# A nanobody against a Paenibacillaceae WYL domain

## The starting interface

We begin with a 122-residue nanobody seated against the strands and neighbouring loops of a WYL domain-containing protein from Paenibacillaceae.

The target sequence, possibly one domain of that protein, is: MPDKYIGQVIQIIYQDAKGIITKRIIRVWKIVDGKAIAYDFDKKARRPFRVDRILAVRPVGNPYAS

The starting nanobody is: QVQLQESGGGLVQAGGSLRLSCAVSGSISSIRMTGWYRQAPGKQREFVASITSGGSTRYRDSVKGRFTISRDNAKNTVYLQMNSLKPEDTAVYYCNAFLLRGGNFDDARQYWGQGTQVTVSS

Numbering runs sequentially along each chain, rather than by an antibody scheme. All structures and changes in binding here are predictions, not measurements.

In CDR3, Phe105 lies against target Gln11, Ile12, Ile13, Lys23, Ala56, Val57, Arg58 and Ala65. Asp106 forms salt bridges with target Lys23 and Arg58, Gly103 makes a backbone hydrogen bond with target Ala65, and Phe98 covers target Ile13, Ile21 and Leu55.

From CDR1, Arg32 hydrogen-bonds to the backbone of target Leu55 and Ser66. CDR2 meets the target around Gln15 and Arg53, while framework residues Tyr37 and Phe47 sit by target Gly19.

Each variant is built on, and compared with, the best design so far, which we call the incumbent.

## The CDR3 tip and the CDR2 flank

Gly103Asn + Phe105Ile + Ala108Ile is predicted to be severely damaging. Asn103 adds a hydrogen bond to target Ala65, and Ile108 packs against target Ile13. Ile105, however, reaches less of the target than the ring did and gives up the backbone bonds to target Lys23 and Pro63. That loss plausibly outweighs the additions, and we keep the starting design.

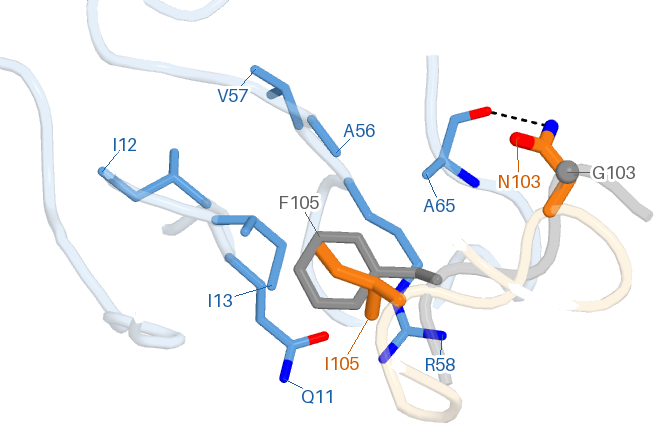
Phe105Ile and Gly103Asn beside target Ile13, Arg58 and Ala65, with old side chains gray, new ones orange and target residues blue. Throughout, dashed lines are the polar contacts of just the one model drawn; only those that persist from model to model count as bonds in the text.

Thr57Gln + Asn104Tyr is expected to enhance affinity. Asn104 only grazed target Pro63 and Tyr64, whereas tyrosine rests against both and hydrogen-bonds to Tyr64. Gln57 loses the backbone bond to target Arg53, and Phe105 loses its bond to target Lys23, but binder Arg58 gains one to target Gln15. The new aromatic packing is the likeliest benefit, though it is not tested alone. Both substitutions enter the incumbent.

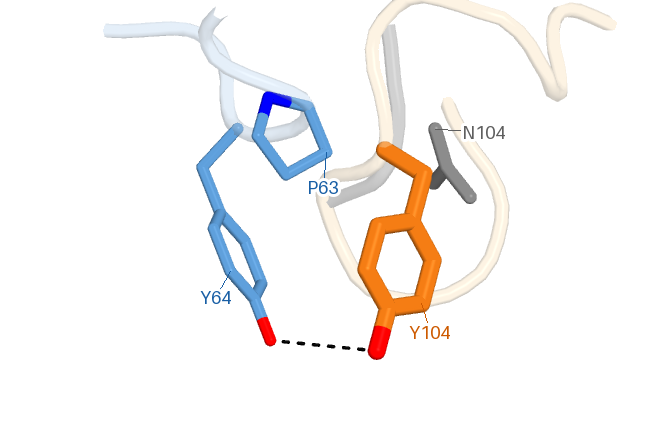
Asn104Tyr next to target Pro63 and Tyr64.

Ser56Asn + Arg58Ser is predicted to be tolerated, scoring about level with the incumbent. Asn56 sits more fully against target Asp52. Ser58 abandons the arginine's hydrogen bonds to target Gln15, Asp16 and Ala17, but also removes a positive charge from beside target Arg53. These effects may cancel, and neither substitution is kept.

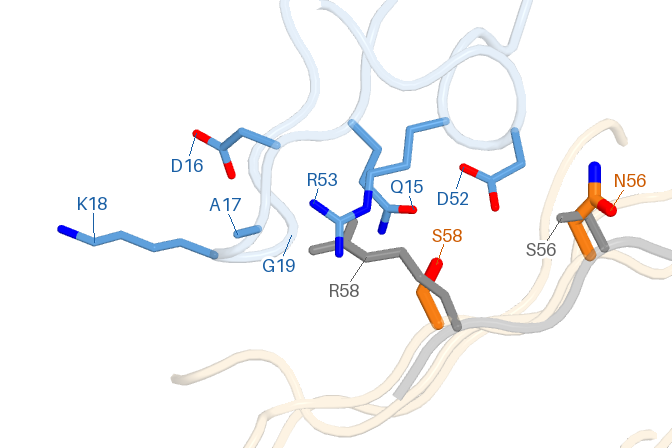
Arg58Ser and Ser56Asn near target Gln15, Asp16, Ala17, Asp52 and Arg53.

## Around target Leu55 and the C-terminal loop

With Met33Trp + Gly103Val comes a large predicted loss, and no reliable binding arrangement emerges. In the incumbent, Met33 rests on target Leu55 and Gly103 bonds to the backbone of target Ala65. Tryptophan may be too bulky, or valine may restrict a turn that glycine allows; we cannot separate the two.

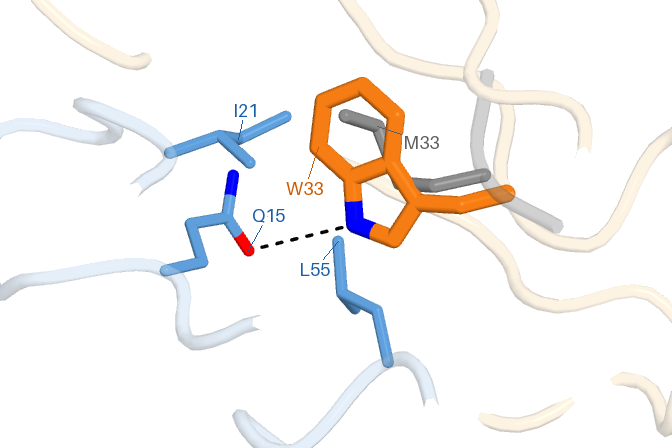
Met33Trp with target Gln15, Ile21 and Leu55.

Ser56Gly + Tyr104Ser scores far below the incumbent. Ser56 had little contact to lose, but Ser104 lets go of target Pro63 and Tyr64. Neighbouring hydrogen bonds disappear too: Arg32 to target Ser66, Gly103 to target Ala65, and Phe105 to target Pro63. This suggests that packing at position 104 helps hold the target's C-terminal loop against the binder.

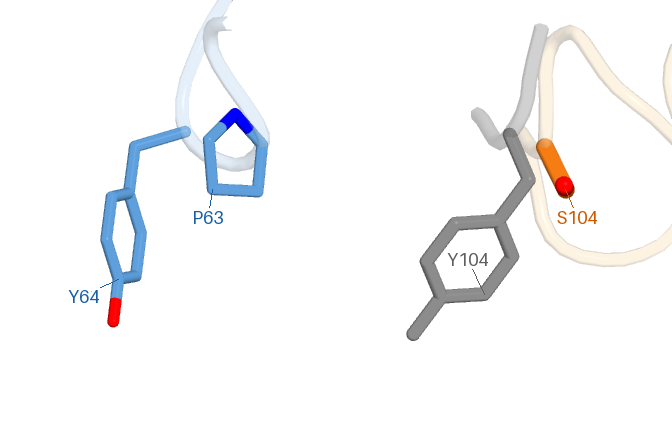
Tyr104Ser beside target Pro63 and Tyr64.

Arg32Leu + Arg58Ser + Phe105Met is expected to reduce affinity sharply. Leucine cannot make Arg32's hydrogen bonds to the target backbone. Met105 retains much of the ring's packing, but trades a backbone bond with target Pro63 for one with target Lys23, and Asp106 loses its salt bridge to target Arg58. Since Ser58 appeared in a tolerated variant, suspicion falls mainly on positions 32 and 105.

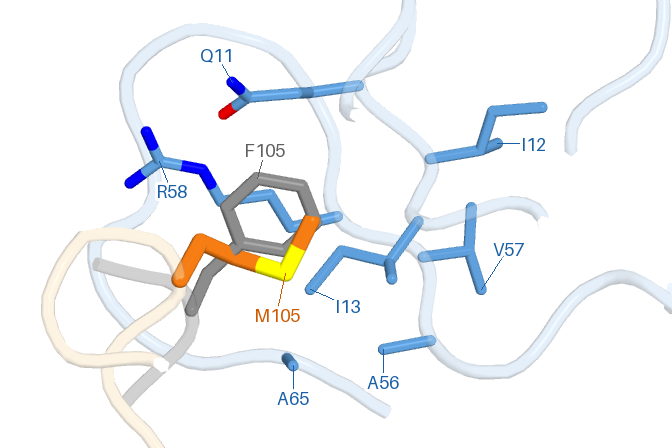
Phe105Met among target Gln11, Ile12, Ile13, Ala56, Arg58 and Ala65.

For Tyr104Asn + Gln110Tyr, the predicted loss is again large. Tyr110 lies on target Ile21, as the glutamine did. The restored Asn104 makes no lasting contact, and the bonds from Arg32 to target Ser66 and Gly103 to target Ala65 vanish. The resemblance to the Ser104 variant points to position 104, although Tyr110 may contribute.

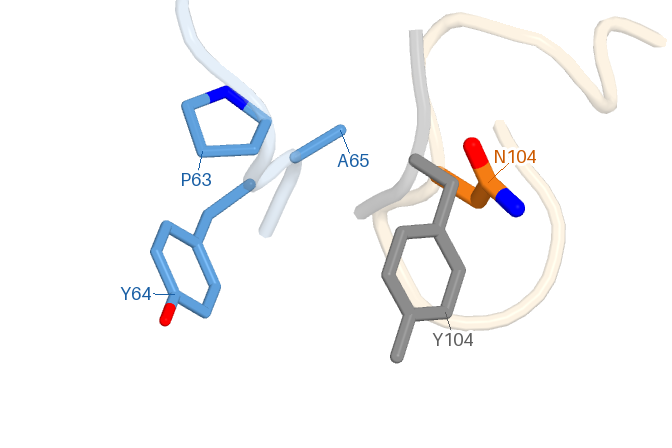
Tyr104Asn near target Pro63, Tyr64 and Ala65.

## The strand surface under position 105

Arg32Met + Phe105Ile is predicted to be strongly damaging, with no dependable placement on the target. Methionine lacks the donors that bonded to target Leu55 and Ser66, and isoleucine replaces a broad ring with a shorter, branched group. Two attachment points are probably weakened together.

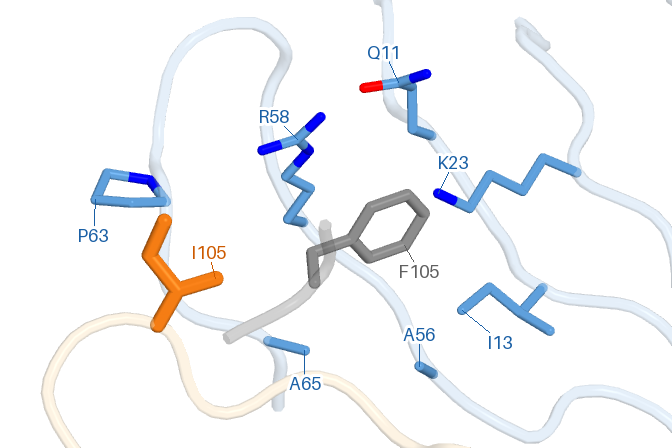
Phe105Ile, with the variant overlaid on the incumbent's pose, beside target Gln11, Ile13, Lys23, Ala56 and Arg58.

Phe105Tyr + Asp106Ser also falls far below the incumbent in the predictions, and its position on the target is uncertain. Tyrosine keeps the ring but brings a hydroxyl into a largely nonpolar contact. Serine removes the charge that paired with target Lys23 and Arg58. Either could matter, so this does not rule out tyrosine alone.

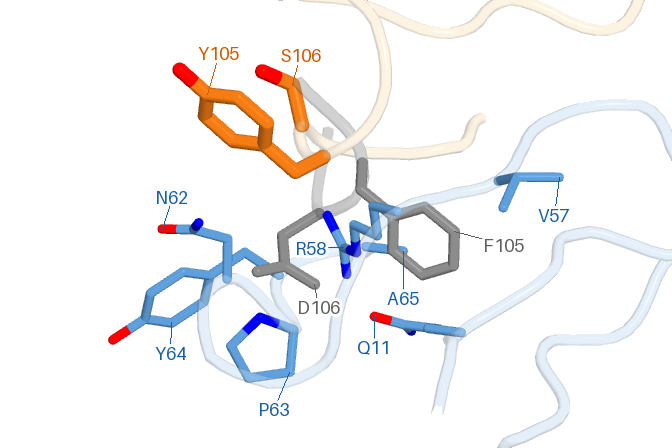
Phe105Tyr and Asp106Ser near target Gln11, Val57, Arg58 and Pro63.

Gly102Ala + Gly103Val + Phe105Asp gives a steep predicted loss and no trustworthy complex. Aspartate puts a small, charged group where phenylalanine covered target Ile13 and Ala56. Even with basic target residues nearby, burying that charge is probably costly, and replacing both glycines may stiffen the loop.

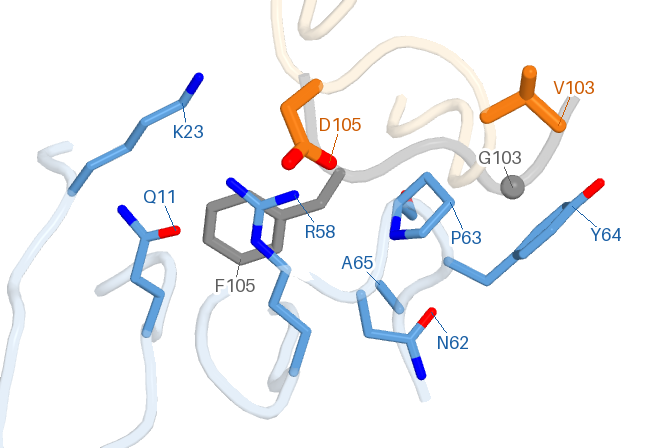
Phe105Asp and Gly103Val, superimposed on the incumbent's pose, near target Gln11, Lys23, Arg58 and Ala65.

Tyr104His + Phe105His is expected to reduce affinity greatly, and the binder finds no convincing position. Both side chains remain aromatic, but histidine is smaller and more polar. Aromaticity alone seems insufficient to replace the packing on target Tyr64 and the strands.

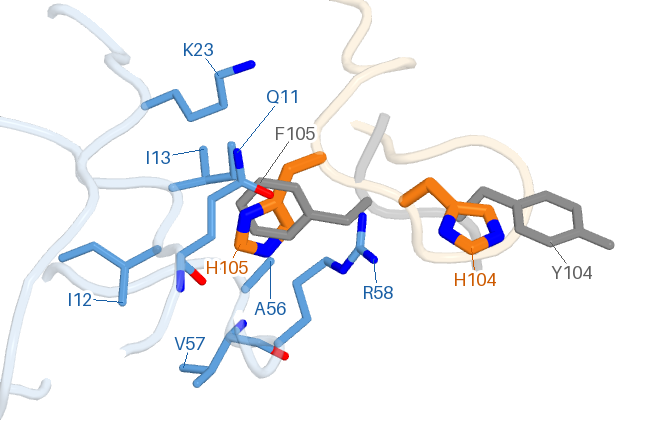
Phe105His and Tyr104His with target Gln11, Ile13, Lys23, Ala56 and Arg58.

## The CDR3 turn and its neighbours

Gly102Pro + Tyr104Asp scores far below the incumbent. Neither new residue holds onto the target, and the same hydrogen bonds to target Pro63, Ala65 and Ser66 disappear as with Ser104. Met33 gains packing on target Gln15 and Ile21, apparently too little to compensate. A small polar residue again seems a poor partner for target Tyr64, and proline may also distort the turn.

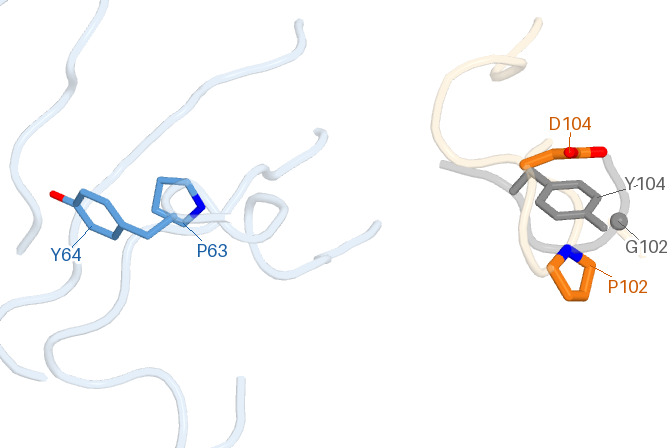
Tyr104Asp and Gly102Pro beside target Pro63 and Tyr64.

Arg32Leu + Arg58Glu + Gly102Val is predicted to be very damaging, leaving the docking unresolved. Glutamate might complement target Arg53, but cannot donate the arginine's hydrogen bonds to the target backbone. Leu32 removes further donors, and Val102 adds branching to the turn. We cannot apportion the loss.

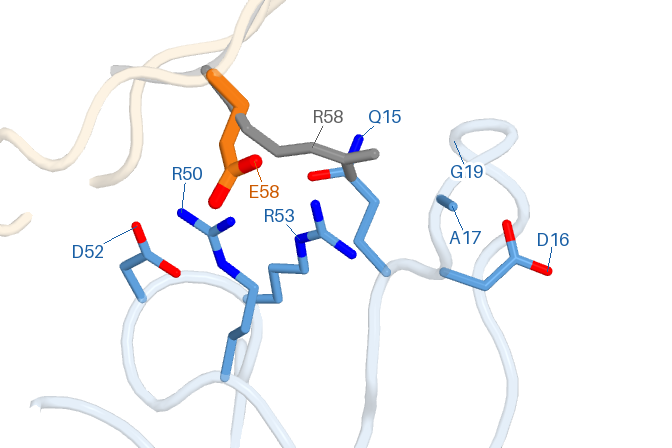
Arg58Glu, overlaid on the incumbent's pose, near target Gln15, Asp16, Arg50, Asp52 and Arg53.

A large predicted loss follows Leu100Met + Gly103Tyr + Tyr104Val, again without a reliable complex. Leu100 only brushed the target. Tyr103 brings a large ring to where the backbone meets target Ala65, while Val104 offers less surface to target Tyr64. Crowding and reduced packing are both plausible causes.

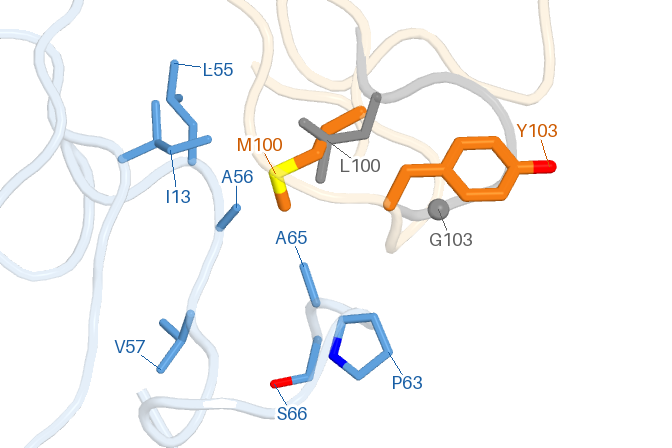
Gly103Tyr and Leu100Met, superimposed on the incumbent's pose, near target Ile13, Leu55, Ala56 and Ala65.

## The Ile13–Ile21 patch and the Gln15 edge

Thr52Asp + Phe98Tyr + Tyr104Ile is predicted to be advantageous. Ile104 still packs on target Tyr64, without the hydrogen bond or the Pro63 packing, which suggests that nonpolar bulk can suffice here. Tyr98 keeps target Ile13 and Ile21 but leaves Leu55, and Leu100 settles onto target Ile13.

Binder Asp52, like the threonine, makes only glancing contact. Binder Arg58 now bonds to the backbone of target Asp52 instead of Asp16, and no longer lies near the like charge of target Arg53. That relief may help, but the contacts do not single out a cause. All three substitutions join the incumbent.

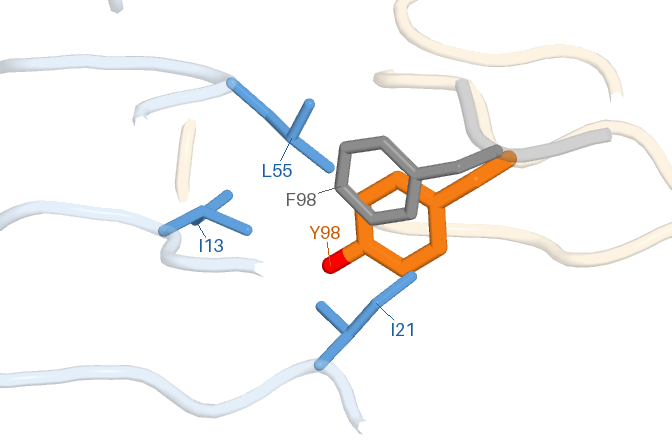
Phe98Tyr with target Ile13, Ile21 and Leu55.

Arg58Thr + Tyr59Phe + Asp106Gln is expected to reduce affinity. Thr58 loses the hydrogen bonds to target Gln15 and Asp52, while position 59 scarcely reaches target Ala17 with either ring. Gln106 still lies against target Arg58 but forms no salt bridges. Because a small residue at binder position 58 was tolerated earlier, the missing acid is the likelier cause, though the background now differs.

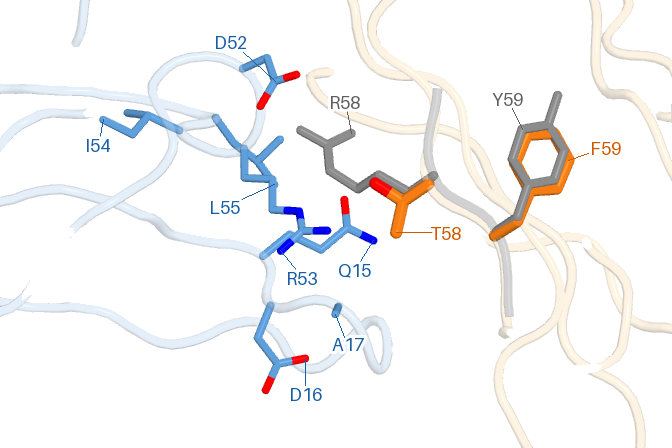
Arg58Thr and Tyr59Phe near target Gln15, Ala17, Asp52 and Arg53.

Arg32Leu + Ser50Asp scores far below the incumbent and yields no credible complex. Leucine again removes the donors for target Leu55 and Ser66. Asp50 replaces a hydroxyl that bonded to target Gln15 and adds a negative charge close in sequence to binder Asp52. Either change could unsettle the interface.

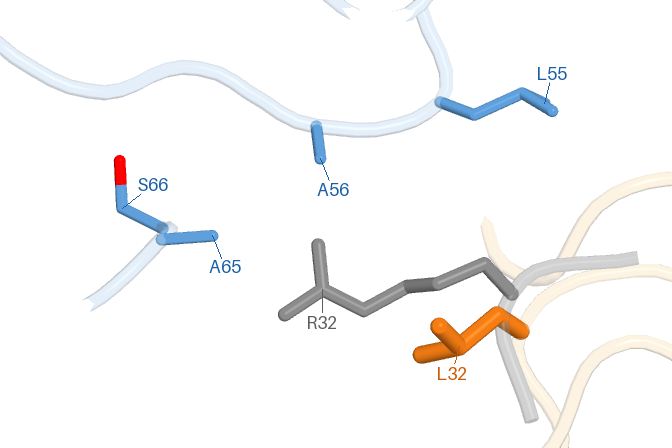
Arg32Leu, overlaid on the incumbent's pose, beside target Leu55, Ala56, Ala65 and Ser66.

## The whole interface

The best design overall carries Thr52Asp + Thr57Gln + Phe98Tyr + Asn104Ile relative to the start. It is predicted to bind better than the starting nanobody, with a confidently modelled interface.

Its sequence is: QVQLQESGGGLVQAGGSLRLSCAVSGSISSIRMTGWYRQAPGKQREFVASIDSGGSQRYRDSVKGRFTISRDNAKNTVYLQMNSLKPEDTAVYYCNAYLLRGGIFDDARQYWGQGTQVTVSS

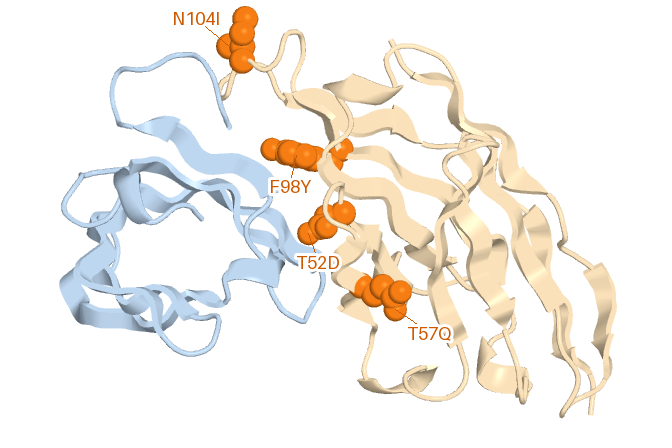
The final complex, with the target pale blue, the binder pale orange and side chains that differ from the start shown as orange spheres.

What does this target want? Because substitutions always came in groups, the lessons for single positions are inferences. The predictions favor phenylalanine at binder position 105, spread across the target's strands, with Asp106 beside it to pair with target Lys23 and Arg58. They favor a substantial hydrophobic side chain, isoleucine or tyrosine, at 104 against target Tyr64, and glycines at 102 and 103 in the turn.

Beyond the tip, they favor Arg32 for its hydrogen bonds to the target backbone and an aromatic residue at 98 over target Ile13 and Ile21. Met33 on target Leu55 and Ser50 by target Gln15 are worth retaining, on thinner evidence. CDR2 positions 56 to 58 appear more forgiving.

The predictions disfavor replacing the phenylalanine at 105, putting small polar residues at 104, crowding the glycine turn, or removing the charge at 32 or 106.